# Nanobody edits against Yarrowia YALI0A08195p

The target, YALI0A08195p from Yarrowia (possibly one domain of it): MQFKTLSILTAATAALSAPIEARDAQQYSLQASIGPGATGLKPLQLHGNNIVYGLTQGYSDFRAEDDGDIIKLFAAGYPGLSLDVAQDGELTFKSPPEPKEGFTFKGDGNVQDLEFNGSQEFYSCADKILGPLHPQVVYVKTGDKYECENPVKFTIAATKQ

The starting nanobody: QVQLVESGGGLVQAGGSLRLSCAASRSNSSIYAMGWYRQAPGKQRELVADIRNGGYTDYADSVKGRFTIARDNAKNTAYLQMNSLKPEDTAVYYCNALGLLPNPSVLWGQGTQVTVSS

Structure prediction before any mutation:
């Protein structure tokens, strides 16, 4: 008779596991879709506190917390780094985290476009480089002007993981 | 797998209009971008227009103001409205689609002839 009571305790213990799964957290791949004259997708990457593309190794996943109409974006695997937009439109990370408002995903299904304040247009400037590997800094177009004379324009595809 | 079905080509007089359609054969939400390229005999295939899932569009300089691309995501269909057609627009028009899932891939339609007579 003594062994049947232990199975009840095991079931009760399992019911108290991890409430973390109740959080609405979703990982995304973000890729620069440089087109139509360009081929292939370029993953967005962490490089220090900058968001770049063009490094030959690695990519970074992003974590989104969906709070209804507002998407809060973070670097996955880097605690305390939230996505930010500098005054000149540069995409950066902020620490301690203060997620920038204004990001949304547009389009249907599992592959959408990243938007910031209604803009789907992102760009890089070939004459603005970070270090010897020449990663390309990512800007969002938020106003009438670009930070360079010959911007490379693209959209950012957001793919749910 | 997904196939692209093109329609709407034909013969038209200069100054006329045509509307091309390109439908994906499955309602797979992995299609990120759709568009058209064209190829005249002896020339390289060139972009005409494309449209992303979120509605962002891009056009070749030679067609801006005359051609309009649109997309109905519910039908996985893109449309190219071609107005003020010129003899120089004569080509085979190929629909394409960029899918991202499970892996990035580019699909091409079989092409539709557009002939613009003077």
């Amino acid at each position: 008779m003594q062994f049947k009571t232990l199975s009840i305790l095991t079931a009760a213990t399992a019911a108290l596991s991890a409430p973390i799964e109740a959080r609405d957290a979703q990982q995304y791949s973000l890729q620069a879709s440089i087109g139509p004259g360009a081929t292939g997708l370029k993953p967005l990457q962490l490089h220090g506190n900058n968001i770049v593309y063009g490094l030959t190794q690695g990519y970074s996943d992003f974590r989104a917390e969906d709070d209804g109409d507002i998407i809060k974006l973070f670097a996955a695997g880097y605690p305390g780094l939230s996505l930010d937009v500098a005054q000149d439109g540069e995409l950066t990370f902020k620490s301690p985290p203060e997620p920038k408002e204004g990001f949304t995903f547009k389009g249907d299904g599992n592959v959408q476009d990243l938007e910031f304040n209604g803009s789907q247009e992102f760009y890089s400037c070939a004459d603005k480089i970070l270090g010897p590997l020449h990663p390309q800094v990512v800007y969002v177009k938020t106003g009438d002007k670009y930070e360079c004379e010959n911007p490379v324009k693209f959209t950012i595809a957001a793919t749910k993981q | 797998q997904v196939q692209l079905v093109e329609s709407g080509g034909g013969l038209v007089q200069a100054g006329g209009s045509l509307r091309l359609s390109c439908a994906a054969s499955r309602s797979n939400s992995s299609i990120y971008a759709m568009g058209w390229y064209r190829q005249a005999p002896g020339k390289q295939r060139e972009l005409v227009a494309d449209i992303r899932n979120g509605g962002y569009t891009d056009y070749a300089d030679s067609v801006k103001g005359r051609f309009t691309i649109a997309r109905d995501n519910a039908k996985n269909t893109a449309y190219l409205q071609m107005n003020s057609l010129k003899p120089e627009d004569t080509a085979v028009y190929y629909c394409n689609a960029l899918g991202l899932l499970p892996n990035p891939s580019v699909l091409w339609g079989q092409g539709t002839q557009v002939t613009v007579s003077s």

The site spans target strands carrying S33, L41, V111, D113 and T155, a helical stretch at A38, and neighbouring loops. Numbering is sequential along each chain, without an antibody scheme. All structures and binding effects here are computed; no nanobody was made or tested. Each step edits the parent, the best design so far.

## Step 1: Y32F+G54E+D58S

Q: What does Y32F+G54E+D58S do across CDR1 and CDR2?

A: Predicted affinity decreases sharply, and no reliable pose emerges. Binder Y32 hydrogen-bonds to target D113 and T155, which phenylalanine's ring cannot do. E54 puts an acid where the binder's backbone bonded to target D113, while D58 had no stable contact. Hydroxyl loss and charge repulsion are both plausible causes.

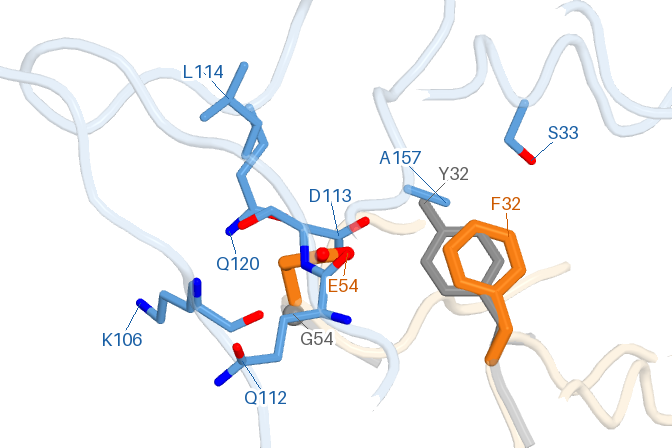
Y32F and G54E, overlaid on the parent's pose near target D113 and Q120, with old side chains gray, new ones orange and target residues blue. Throughout, dashed lines are the polar contacts of just the one model drawn; the text goes by what most predictions agree on, which may be fewer bonds.

## Step 2: S30G+N53I+G99N

Q: How does S30G+N53I+G99N, one edit per CDR, fare?

A: It is predicted to boost binding greatly and becomes the parent. Binder N53 touched target G107 and bonded to the backbone of D108 and V111; I53 instead packs against target Q112. Binder L101 also reaches target N110, while positions 30 and 99 contribute little direct contact. Nonpolar packing may suit position 53, but no edit is isolated.

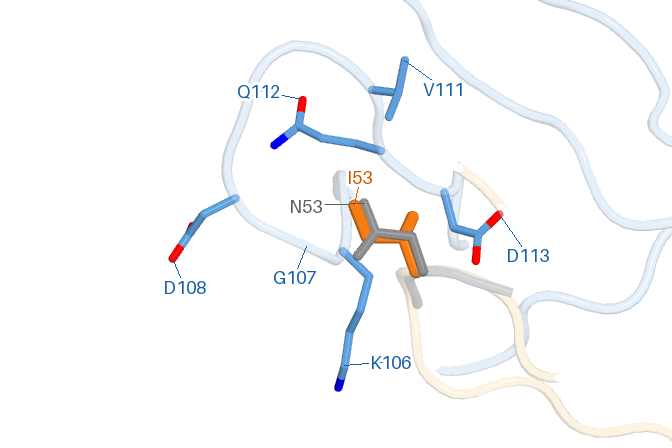
N53I beside target G107, V111 and Q112.

## Step 3: L100H

Q: What happens with L100H in CDR3?

A: It scores below the parent. Histidine still meets target L41 and V111, but binder L101 loses V111. These greasy target residues probably prefer leucine to a polar ring.

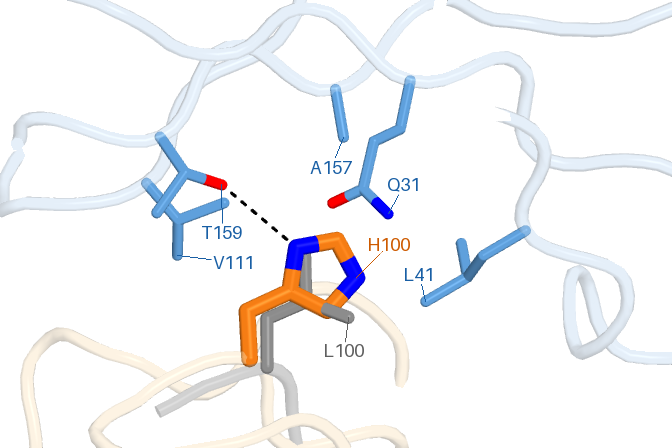
L100H near target L41 and V111.

## Step 4: S29H+G54D+Y56Q

Q: What follows from S29H+G54D+Y56Q in CDR1 and CDR2?

A: It is predicted to impair binding severely, leaving no trustworthy pose. Binder S29 had bonded to target N110, and Y56 lay against target Q120, E121 and T155. Losing that ring could matter, as could again placing an acid near target D113.

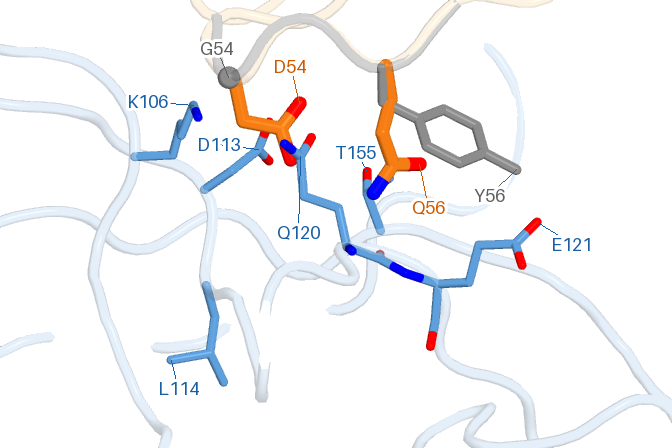
Y56Q and G54D overlaid on the parent's pose, near target D113, Q120 and E121.

## Step 5: V106D

Q: How does V106D in CDR3 compare?

A: Predicted affinity increases, and the edit is kept. Valine only grazed target G37 and A38; aspartate packs against G37 and hydrogen-bonds to the A38 backbone. That bond apparently outweighs binder L100 losing target L41.

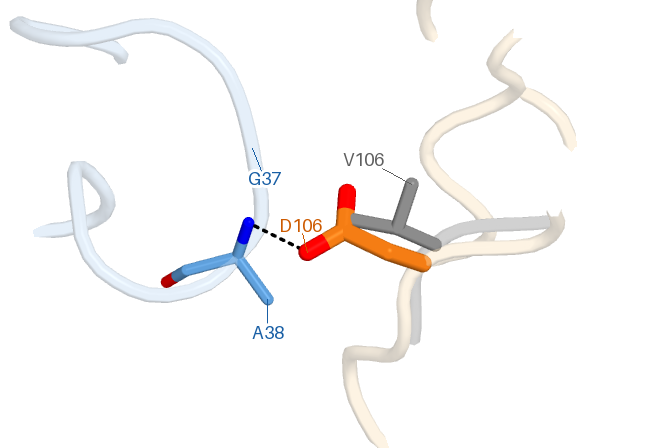
V106D beside target G37 and A38.

## Step 6: S29D+R52T+G55S

Q: What does S29D+R52T+G55S do in CDR1 and CDR2?

A: Predicted binding is essentially unchanged, so the parent stays. Binder D29 keeps the bond to target N110, and position 55 remains marginal. T52 bonds to target D113, possibly compensating for arginine's lost bond to target T155.

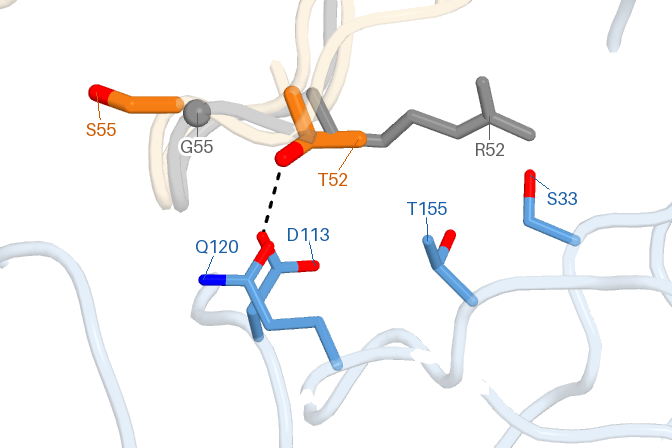
R52T and G55S near target D113, Q120 and T155.

## Step 7: G54Y

Q: What comes of G54Y in CDR2?

A: It scores level with the parent and is not kept. The ring lies against target K106, G107, Q112 and D113. The backbone bond to target Q120 survives, but the one to D113 goes, and binder I53 loses target Q112. Gains and losses seem to cancel.

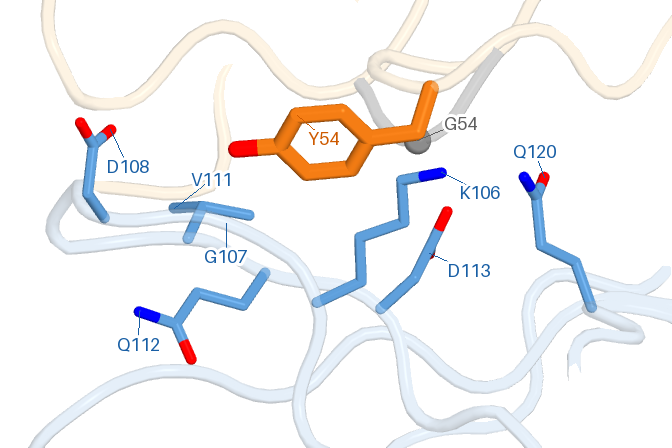
G54Y among target K106, G107, Q112 and D113.

## Step 8: Y32A+R52H+L98N

Q: How does Y32A+R52H+L98N, spanning the CDRs, fare?

A: It is predicted to diminish binding drastically, with no dependable pose. Alanine removes binder Y32's ring and hydroxyl, H52 replaces a partner of target T155, and polar N98 replaces a leucine resting on target G37, A38 and L41. Any of these could be responsible.

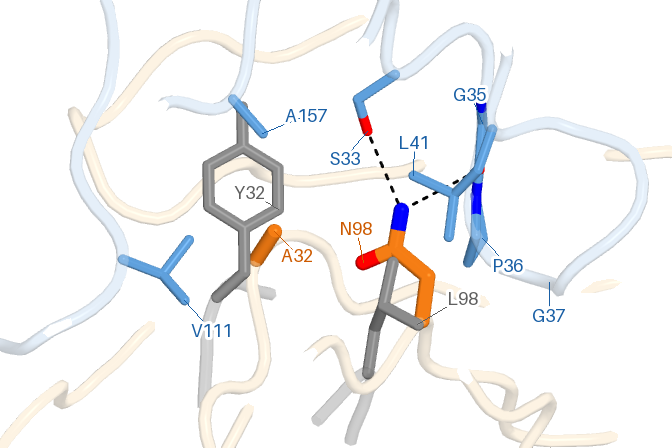
L98N and Y32A near target S33, G37 and L41.

## Step 9: P104E

Q: What is the effect of P104E in CDR3?

A: Predicted affinity decreases. Proline rested on target L41, whereas glutamate finds no lasting partner. Binder L98 also loses target L41, and L101 loses target N110 and V111, suggesting that proline holds the loop in shape.

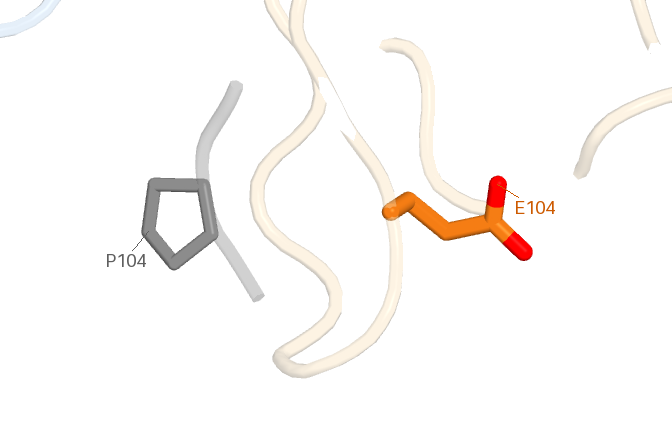
P104E, with the old binder overlaid on the new pose and no target residue close enough to draw.

## Step 10: R52L

Q: How does R52L in CDR2 compare?

A: It is predicted to impair binding. Leucine touches target D113 and T155 but cannot keep arginine's hydrogen bond, and binder G54 and Y56 lose their backbone bonds to target Q120. With T52 tolerated in step 6, this polar patch seems to favor a hydrogen-bonding side chain.

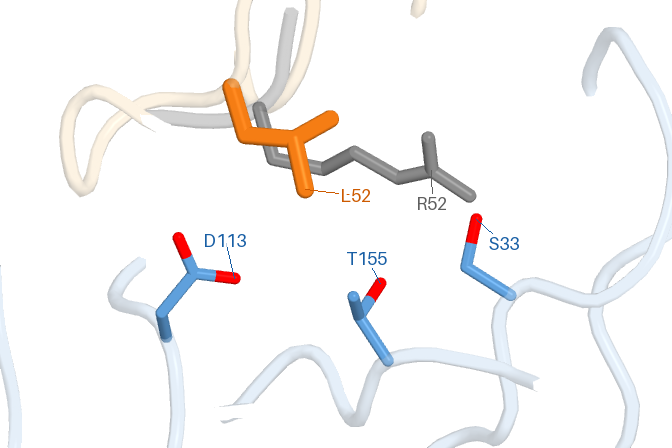
R52L near target S33, D113 and T155.

## Step 11: G30S+Y32K+I53L

Q: What happens with G30S+Y32K+I53L in CDR1 and CDR2?

A: It scores far below the parent and has no credible pose. Binder G30 was peripheral, and leucine reshapes a side chain that touched target V111 and Q112. The likelier culprit is K32: lysine might pair with target D113, but lacks tyrosine's flat packing surface.

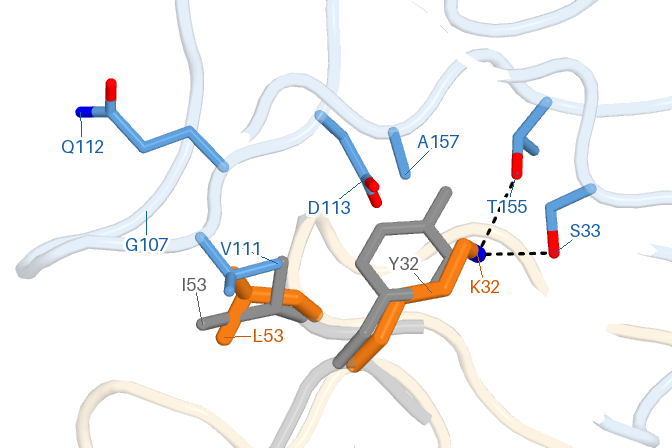
Y32K and I53L near target V111, D113 and T155.

## Step 12: G30S+I53N+L101G

Q: What does G30S+I53N+L101G, one edit per CDR, do?

A: Predicted affinity decreases steeply. Binder N53 regains its bonds to the target backbone but gives up isoleucine's packing, while S30 stays marginal. G101 loses leucine's hold on target N110, V111 and T159. Both lost hydrophobic side chains may contribute.

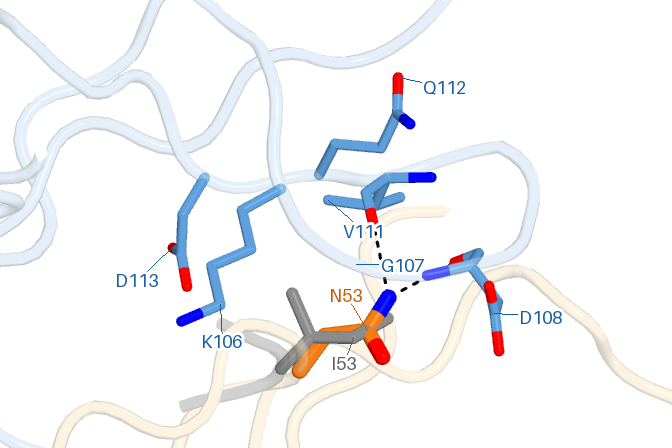
I53N beside target G107, D108 and V111.

## Step 13: G55E+Y56H+L98Y

Q: What follows from G55E+Y56H+L98Y in CDR2 and CDR3?

A: It is predicted to diminish binding greatly. Binder E55 forms a salt bridge with target K106, and Y98 bonds to the target T39 backbone. However, H56 loses target E121, and binder Y98 and D106 both lack the earlier contact with target G37. The bulkier ring at 98 may shift the fit.

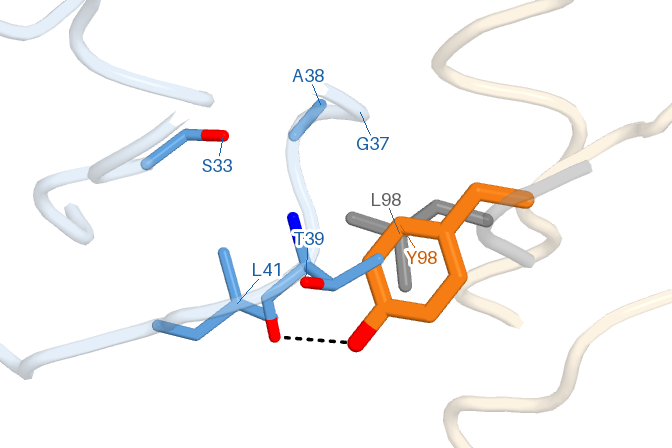
L98Y near target A38, T39 and L41.

## Step 14: G30S+G54Y+L98M

Q: How does G30S+G54Y+L98M, spanning the CDRs, fare?

A: It is predicted to improve binding and becomes the parent. Binder Y54 packs as in step 7 and adds a bond to the target V111 backbone. M98 keeps leucine's partners, and S30 makes no stable contact. Binder A33 and D50 now reach target P36, and R52 bonds to target S33, though S29's bond to target N110 goes. Since G54Y alone was neutral, the gain appears to need one or both companion edits.

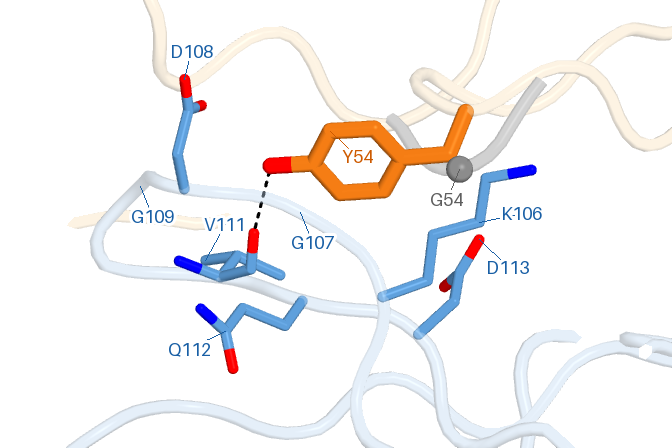
G54Y beside target K106, V111, Q112 and D113.

## Step 15: Y56H

Q: What comes of Y56H in CDR2?

A: It scores below the parent. Histidine still touches target Q120 and T155, but loses E121 and the backbone bond to Q120. Binder Y32 also loses its bond to target T155. Tyrosine's larger ring probably steadies this whole patch.

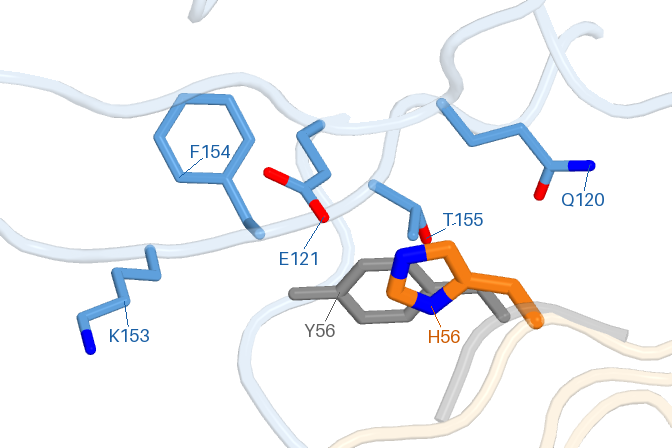
Y56H near target Q120, E121 and T155.

## Step 16: N96R+L100Y+D106G

Q: What does N96R+L100Y+D106G do to CDR3?

A: Predicted affinity decreases markedly, so the parent stays. Binder Y100 adds contacts with target S33 and A157, but R96 finds no partner and G106 loses the bond to target A38. Binder M98 also leaves target G37 and A38. Releasing that stretch plausibly costs more than tyrosine adds.

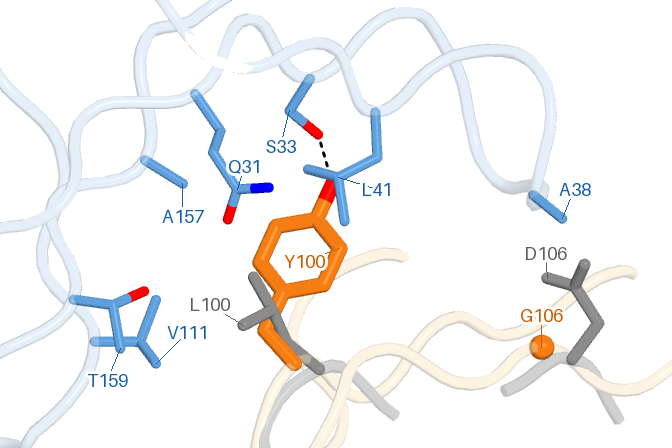
L100Y and D106G near target S33, A38 and L41.

## The resulting design

The best design comes from step 14: QVQLVESGGGLVQAGGSLRLSCAASRSNSSIYAMGWYRQAPGKQRELVADIRIYGYTDYADSVKGRFTIARDNAKNTAYLQMNSLKPEDTAVYYCNAMNLLPNPSDLWGQGTQVTVSS

It carries N53I+G54Y+L98M+G99N+V106D, with position 30 back to serine. Its predicted binding is far better than the start's, and its interface is modelled with confidence.

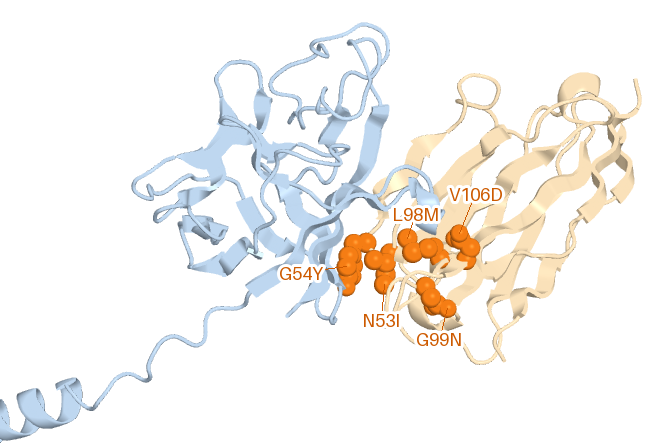
The final complex, with target pale blue, binder pale orange and side chains differing from the start as orange spheres.

## What this target wants

Around target D113, Q120 and T155, the predictions favor tyrosines at binder 32 and 56, which combine packing with hydrogen bonding, and a hydrogen-bonding residue such as arginine at 52. Y32's role is inferred, since it never changed alone. The best design pairs I53 with Y54, though glycine also fits at 54.

Along target G37, A38, L41 and V111, they favor nonpolar, nonaromatic side chains: methionine or leucine at binder 98, leucine at 100 and 101, and proline at 104. Aspartate at binder 106 adds a bond to the target backbone.

They disfavor histidine at binder 56 or 100, leucine at 52 and glutamate at 104. Acids at 54 also look risky, though they appeared only in combinations. New contacts, even a salt bridge, bring no assured predicted gain when established ones are lost.